The target was the 50S ribosomal protein L23 from Candidatus Zambryskibacteria, a component of the large ribosomal subunit. The sequence used may represent just one domain.

Target sequence: MAKAKVELNKKIILGPCITEKAMIGADKNDVYAFNVTKSVNKHAIALAIKEAYQVTPKKINVTNAGENKKAYVYLKKGDKIEII

The binder was an antibody Fv, numbered here sequentially along each chain.

Starting design: VH: EVQLQQSGAELVKPGASVKLSCTSSGFTLTSSTIQWVKQRPEEGLEWIGRIQVAFGDIKYDPKFQGKATITVDTSSNTAYLQLNSLTSEDTALYYCTRTYNSRRRLEQYWGQGTLVTVSA VL: DIQMTQSPASLSASVGETVTITCRASGNIYGYLSWFQQKQGKSPQLLVYSASRLADGVPSRFSGSGSGTQYSLKINSLQPEDFGTYYCQHTVQLPATFGGGTKLEIK

A model of the two together, with the target as the first chain:
């Protein structure tokens, strides 16, 4: 079912936000920003993050960012994501 | 055991295109970030671009936009790098590398490299 | 783009010595720095990520440190298998550029 999971993740998360502001948030606060599709919910985002990075988010906030949404993924203490 | 096997050396003429492959064994690509790195003879490492396979998110160094095309075929566990309009500046060793995020660790494996030689 | 300047370009040292290799970024990279080792004729291998975290299987004689724009890789008690070329790379933004490399030769 790995192929089916990859297709689902593509419909949920478009990719990480790799900007200085986003990377400062990741460094200082363990908050990771992602561009997401406009019709997603927090549960779907959390599953996609778990599949991609093997972590379970503590909290997810979603905001509008024009035509798409931006998700702010908060990690539990000790968890890290290396965005490349 | 995790391995990345890259396709064999290429000898090509200027103006041609080439498609290099990078096939994984011991893991599936779905949770991986695949990067491509160029190393010209006796020079350092140069980042070409990457794909975050789970998201289908592809990014390039602007210097390689139009020169390089990164794709992945998850059914064959293979990533590809296509290089277009080859010139002598494209003569180099090309590496693929796989990054996998775990909760507390980053795992990274490199392919053996594919030598591309562009000769008139 | 952020440029990475590595120093020294080359370095000779004896087995048992301690050496330090430095990378300077043209802008703040907030600890998003990796170190790689490339032995002659081989692929690069990750040594350190997140400035100071050792990759699996890397001996504890390697350590990374730094913040802001200045980062270092230290190799304590140099071993014969440590010679080769070392590269840093930032990943704070794209493109994720590499330093020019430091060639470590053992006397």
């Amino acid at each position: 079912m790995a192929k089916a999971k990859v297709e689902l993740n593509k419909k949920i998360i478009l990719g990480p936000c790799i900007t200085e502001k986003a990377m400062i948030g990741a460094d200082k606060n363990d908050v990771y920003a992602f561009n997401v599709t406009k019709s997603v919910n927090k549960h779907a985002i959390a599953l996609a993050i778990k599949e991609a990075y093997q972590v379970t988010p503590k909290k997810i906030n979603v905001t509008n960012a024009g035509e798409n949404k931006k998700a702010y993924v908060y990690l539990k203490k000790g968890d890290k994501i290396e965005i490349i | 055991e995790v391995q990345l096997q890259q396709s064999g050396a290429e000898l090509v003429k200027p103006g041609a295109s080439v498609k290099l492959s990078c096939t994984s064994s011991g893991f599936t690509l779905t949770s991986s970030t695949i990067q491509w790195v160029k190393q010209r003879p006796e020079e350092g490492l140069e980042w070409i671009g990457r794909i975050q396979v789970a998201f289908g998110d592809i990014k390039y160094d602007p210097k390689f936009q139009g020169k390089a095309t990164i794709t992945v075929d998850t059914s064959s566990n293979t990533a590809y790098l296509q290089l277009n309009s080859l010139t002598s500046e494209d003569t180099a060793l090309y590496y693929c590398t796989r990054t996998y995020n775990s909760r507390r660790r980053l795992e990274q494996y490199w392919g053996q490299g594919t030598l591309v030689t562009v000769s008139a | 783009d952020i440029q990475m300047t590595q120093s020294p370009a080359s370095l000779s040292a004896s087995v048992g010595e301690t050496v330090t290799i430095t990378c300077r970024a043209s802008g703040n990279i907030y600890g998003y720095l990796s170190w790689f080792q490339q032995k002659q004729g081989k692929s690069p291998q990750l040594l350190v990520y997140s400035a100071s975290r050792l990759a699996d299987g890397v001996p504890s004689r390697f350590s990374g440190s730094g913040s802001g724009t200045q980062y270092s890789l230290k190799i304590n008690s140099l071993q014969p298998e440590d010679f080769g070329t070392y590269y840093c790379q930032h990943t704070v933004q794209l493109p994720a550029t590499f330093g020019g490399g430091t060639k470590l030769e053992i006397k």

The site on the target included a nonpolar patch around Ile13, Pro16, Phe34, Ala52 and Tyr53, a helical stretch from Glu20 to Asp27, and the C-terminal tail from Gly78 to Ile84. The heavy chain covered the patch, the light chain faced the helical stretch, and both met the tail. All structures and binding effects described here are computed predictions and may be mistaken.

## Step 1: Light-chain position 94

Alanine in place of light-chain Leu94 left predicted binding unchanged. The leucine, in CDR-L3, had rested against target Ile18, whereas the shorter alanine made no lasting contact. That nonpolar contact therefore seemed dispensable, and the starting design remained the best so far.

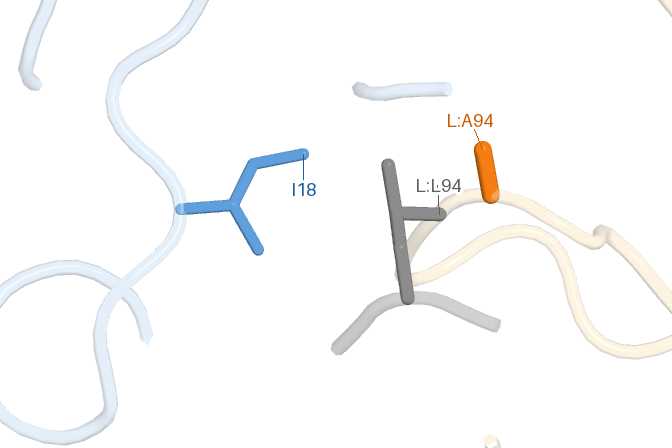
Alanine in place of light-chain Leu94 near target Ile18, with the old side chain in gray, the new one in orange and target residues in blue. Each close-up shows one of several predicted models, with close polar atoms joined by dashes; the text goes by what most predictions agree on, which may be fewer bonds.

## Step 2: Light-chain positions 32, 53 and 91

Aspartate in place of light-chain Tyr32, with glutamine in place of both light-chain Arg53 and Thr91, was predicted to be deleterious. Tyr32 had lain against target Met23 and Asp27 and hydrogen-bonded to their backbone; aspartate instead formed a salt bridge with target Lys21. Gln53 lost touch with target Lys80, while Gln91 still met target Ile84. The new ion pair may have been poor compensation for the ring, although no single mutation could be blamed. None was kept.

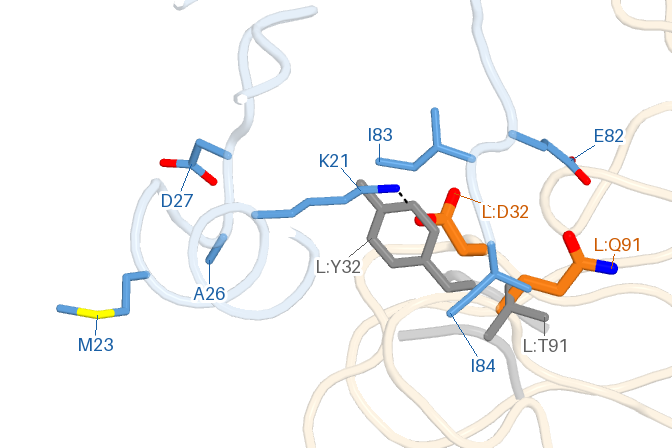
Aspartate in place of light-chain Tyr32 and glutamine in place of Thr91, with target Lys21, Met23, Asp27 and Ile84.

## Step 3: Heavy-chain position 33, light-chain positions 30 and 32

Isoleucine in place of heavy-chain Thr33, together with histidine in place of light-chain Tyr30 and Tyr32, improved predicted binding. Ile33 brushed target residues 82 to 84, which threonine had not steadily reached. In CDR-L1, His30 retained contact with target Asp27 but not Glu20 or Ile24, and His32 left Met23 and Asp27 to graze Glu82. These sparser contacts did not explain the gain. All three mutations were carried forward.

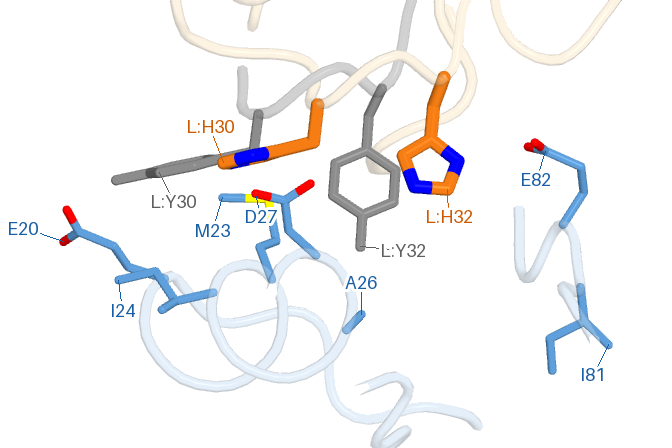
Histidine in place of light-chain Tyr30 and Tyr32, with target Glu20, Met23, Ile24, Asp27 and Glu82.

## Step 4: Light-chain position 93

Serine in place of light-chain Gln93 was predicted to be neutral. Glutamine had only skimmed target Ile18, and serine made similarly faint contact with Ile18 and Ile84. Neither polar side chain appeared to contribute much, and Gln93 stayed.

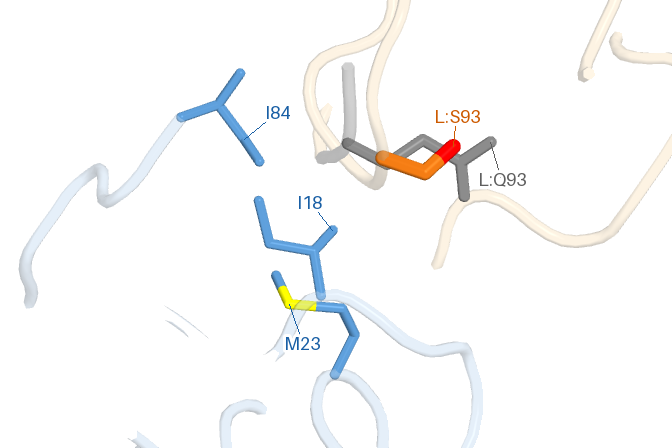
Serine in place of light-chain Gln93, with target Ile18, Met23 and Ile84.

## Step 5: Heavy-chain position 104, light-chain positions 30 and 91

A variant with glutamine in place of heavy-chain Arg104, asparagine in place of light-chain His30 and aspartate in place of light-chain Thr91 scored below the best design so far. Gln104 added hydrogen bonds to target Gly78 and Asp79, and Asn30 added one to target Asp27. However, Thr91 had by now been hydrogen-bonded to target Glu82, and aspartate lost that bond while bringing a like charge nearby. Repulsion may have outweighed the gains, and the set was dropped.

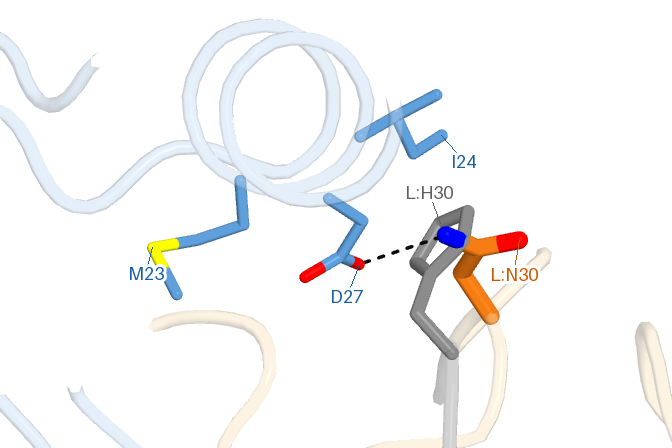
Asparagine in place of light-chain His30, with target Met23, Ile24 and Asp27.

## Step 6: Heavy-chain positions 55 and 104, light-chain position 92

Predicted binding was reduced by leucine in place of heavy-chain Phe55, lysine in place of heavy-chain Arg104 and leucine in place of light-chain Val92. Phe55, in CDR-H2, had sat among target Ile13, Phe34, Ala48, Ala52 and Tyr53; leucine reached all but Phe34. Lys104 gave up the contact with target Gly78, while Leu92 met target Met23 as valine had. Poorer filling of the nonpolar patch was one plausible cause. The mutations were discarded.

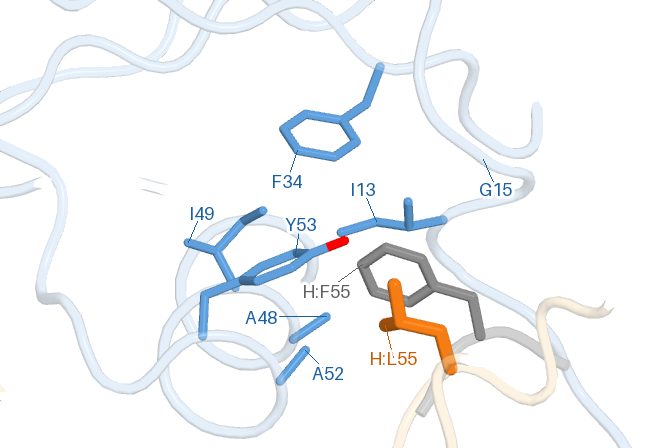
Leucine in place of heavy-chain Phe55, with target Ile13, Phe34, Ala48, Ala52 and Tyr53.

## Step 7: Heavy-chain position 52

Phenylalanine in place of heavy-chain Gln52 was expected to hurt binding. Glutamine had lightly touched target Ala52 and Tyr53, whereas the ring pressed against Pro16 and Tyr53. Despite the apparently suitable nonpolar pairing, there may have been too little room for a rigid ring. Gln52 was retained.

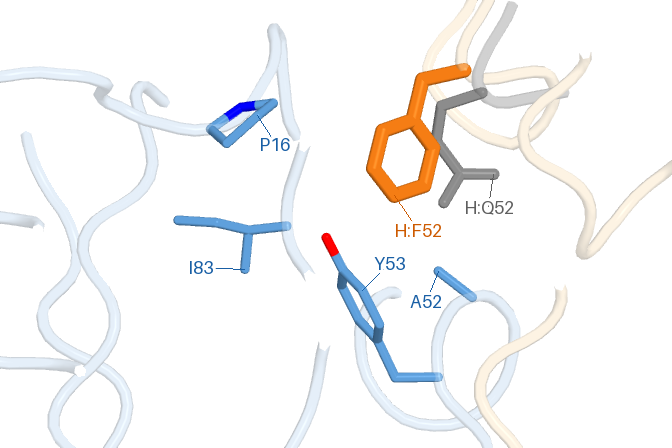
Phenylalanine in place of heavy-chain Gln52, with target Pro16, Ala52 and Tyr53.

## Step 8: Heavy-chain position 104, light-chain position 96

Tyrosine in place of heavy-chain Arg104 and valine in place of light-chain Ala96 were together predicted to be beneficial. Tyr104, in CDR-H3, traded contact with target Gly78 for a slight touch on Asp79. Val96, in CDR-L3, reached target Ile84, which alanine had not, and light-chain His32 gained a hydrogen bond to the backbone of target Met23. Better nonpolar enclosure of Ile84 offered a likely explanation, though neither mutation was tested alone. Both were adopted.

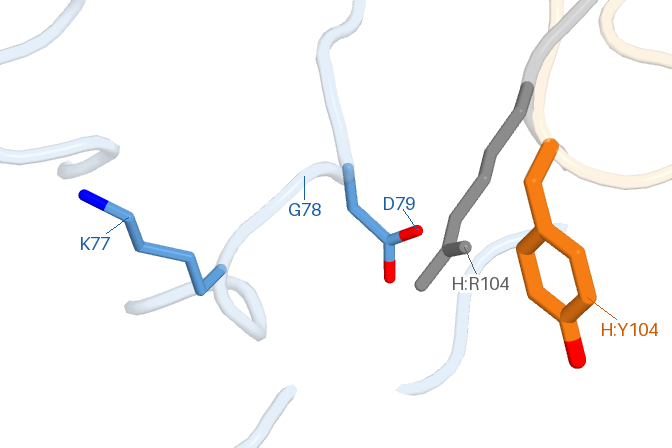
Tyrosine in place of heavy-chain Arg104, with target Lys77, Gly78 and Asp79.

## Step 9: Heavy-chain position 50

With tyrosine in place of heavy-chain Arg50, the variant scored above the best design so far. Arginine, in CDR-H2, had touched target Ile84 and hydrogen-bonded to the backbone of Ile83. Tyrosine gave up that bond but lay against both Ile18 and Ile84. An aromatic ring probably suited these isoleucines better than a charged group, which is costly to remove from water. Tyr50 was carried forward.

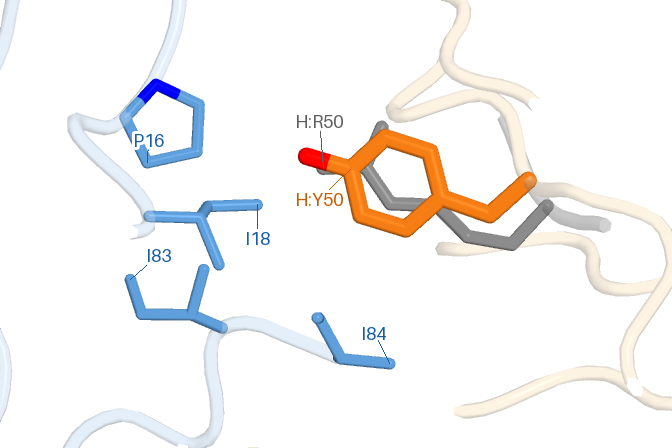
Tyrosine in place of heavy-chain Arg50, with target Ile18, Ile83 and Ile84.

## Step 10: Heavy-chain position 52

Tryptophan in place of heavy-chain Gln52 greatly reduced predicted binding. Where glutamine had made only light contact, the indole spread across target Ile13, Gly15, Pro16, Phe34, Ala52 and Tyr53. Meanwhile, heavy-chain Ser31 lost its hydrogen bond to the backbone of target Glu51, and both it and heavy-chain Ala54 lost contact with target Ala52. As with phenylalanine, crowding was a reasonable inference, with the larger ring displacing its neighbors. The mutation was rejected.

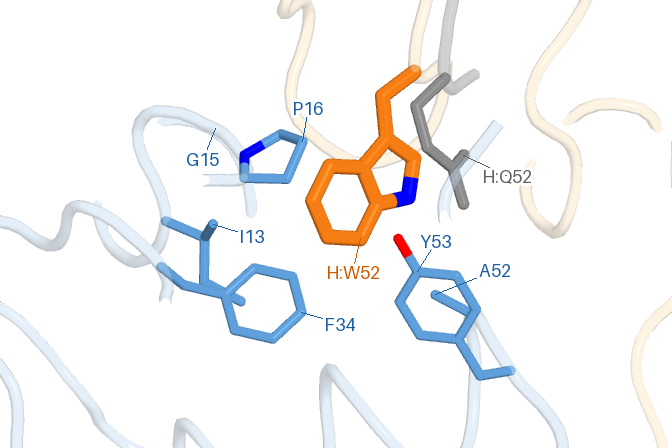
Tryptophan in place of heavy-chain Gln52, with target Ile13, Pro16, Phe34, Ala52 and Tyr53.

## Step 11: Heavy-chain position 100

Isoleucine in place of heavy-chain Tyr100 was predicted to be harmless. The tyrosine, in CDR-H3, had leaned on target Gln54 and hydrogen-bonded to it, while isoleucine made no persistent contact. Water may have been an equally good partner for Gln54. With nothing gained, Tyr100 stayed.

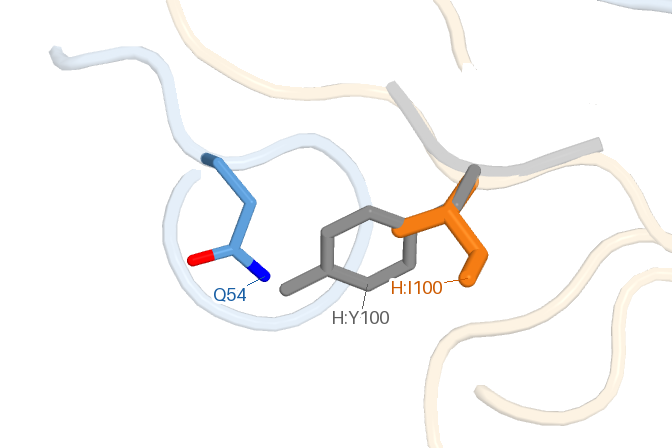
Isoleucine in place of heavy-chain Tyr100, with target Gln54.

## Step 12: Heavy-chain positions 55 and 101, light-chain position 91

Glutamine in place of heavy-chain Phe55, alanine in place of heavy-chain Asn101 and glutamine in place of light-chain Thr91 scored far below the best design so far. The complex could not be modelled reliably, so the new contacts were unknown. Phe55 had filled the nonpolar patch, Asn101 had linked target Tyr53 with the backbone of Glu82, and Thr91 had touched target Ile84. Altering all three may have removed too much support, and the variant was set aside.

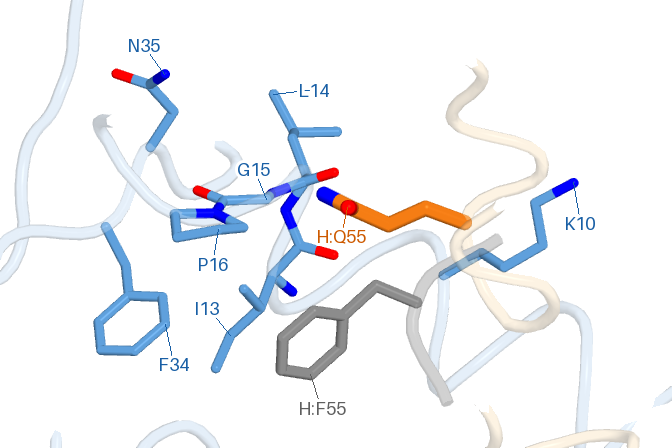
Glutamine in place of heavy-chain Phe55, overlaid on the earlier design's pose, with target Ile13, Pro16 and Phe34.

## Step 13: Heavy-chain positions 33 and 103, light-chain position 91

Serine in place of heavy-chain Ile33, combined with proline in place of both heavy-chain Arg103 and light-chain Thr91, was predicted to be harmful. Pro103 could not preserve arginine's salt bridge with target Asp79. Pro91 loosened the contact with target Ile84, and Ser33 grazed less of the tail than isoleucine had. The prolines may also have distorted their loops. None of the three was kept.

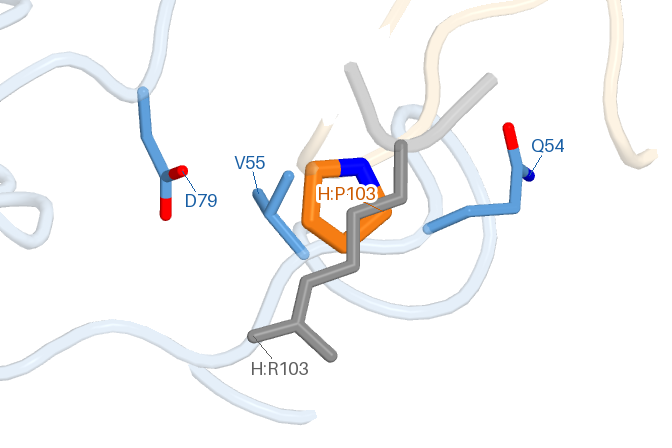
Proline in place of heavy-chain Arg103, with target Gln54, Val55 and Asp79.

## Step 14: Light-chain positions 30 and 53

Lysine in place of light-chain His30 and glutamate in place of light-chain Arg53 were jointly expected to hurt binding. Glu53 turned a like-charge encounter with target Lys80 into a salt bridge. But His30, by then hydrogen-bonded to target Glu20 and nestled against Ile24 and Asp27, gave way to a lysine with only glancing contacts. The salt bridge between heavy-chain Arg103 and target Asp79 also disappeared. These losses apparently outweighed the better charge match, and the pair was dropped.

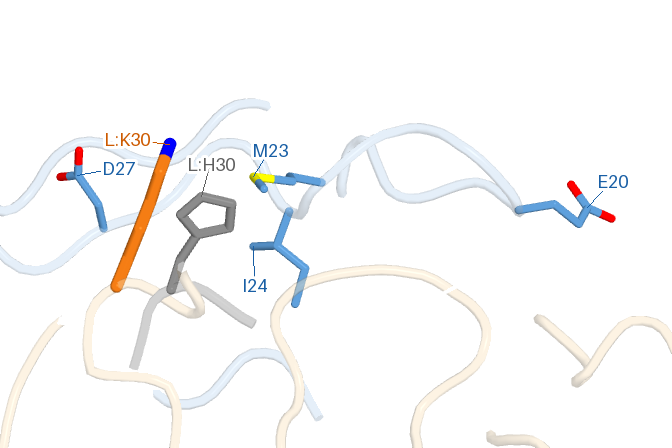
Lysine in place of light-chain His30, with target Glu20, Met23, Ile24 and Asp27.

## Step 15: Light-chain position 94

Tyrosine in place of light-chain Leu94 reduced predicted binding. The ring kept leucine's contact with target Ile18 and added Ile84, but heavy-chain Tyr50 lost Ile18 and light-chain His30 lost its hydrogen bond to target Glu20. Since alanine had been tolerated earlier, excess bulk was the likely problem. Leu94 was retained.

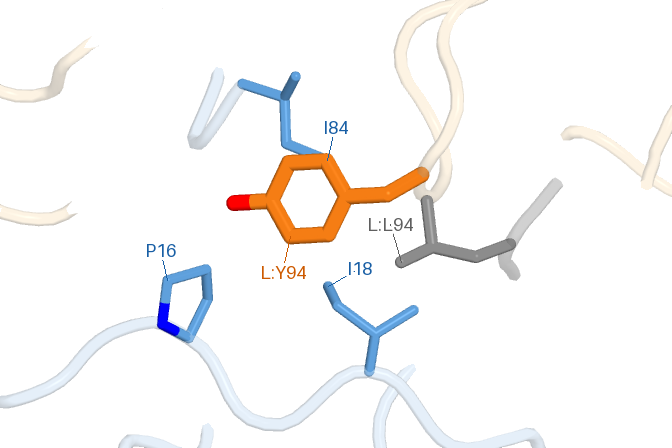
Tyrosine in place of light-chain Leu94, with target Pro16, Ile18 and Ile84.

## What the predictions favored

The best design overall was that of step 9, which scored far above the start and had a confidently predicted interface. It carried heavy-chain Ile33, Tyr50 and Tyr104, and light-chain His30, His32 and Val96.

Final design: VH: EVQLQQSGAELVKPGASVKLSCTSSGFTLTSSIIQWVKQRPEEGLEWIGYIQVAFGDIKYDPKFQGKATITVDTSSNTAYLQLNSLTSEDTALYYCTRTYNSRYRLEQYWGQGTLVTVSA VL: DIQMTQSPASLSASVGETVTITCRASGNIHGHLSWFQQKQGKSPQLLVYSASRLADGVPSRFSGSGSGTQYSLKINSLQPEDFGTYYCQHTVQLPVTFGGGTKLEIK

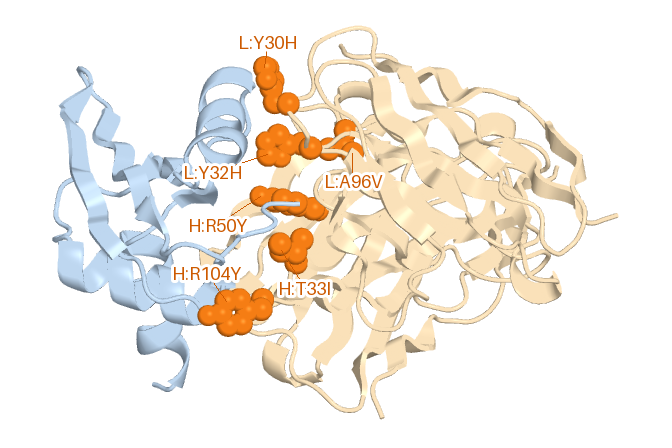
The final complex, with the target in pale blue, the binder in pale orange and side chains that differ from the start as orange spheres.

The predictions favored a largely nonpolar enclosure for target Ile84, formed by heavy-chain Tyr50 and Gln35 with light-chain Thr91 and Val96. The preference for tyrosine over arginine at heavy-chain position 50 was the only gain traced to a single mutation. The better designs also kept an aromatic ring, heavy-chain Phe55, in the patch around target Phe34 and Tyr53. Polar support came from heavy-chain Asn101 at the backbone of target Glu82, heavy-chain Arg103 opposite Asp79, and the light-chain histidines along the stretch from Glu20 to Asp27. These residues were varied only in combinations, so their individual worth remained uncertain.

Light-chain Gln93 and Leu94 and heavy-chain Tyr100 each tolerated a smaller side chain. The clearest things to avoid were aromatic rings at heavy-chain position 52 and tyrosine at light-chain position 94. Variants with an acid or proline at light-chain position 91 also fared poorly, though always alongside other mutations. Overall, the predictions favored side chains that fitted the target's nonpolar surfaces without displacing neighboring contacts.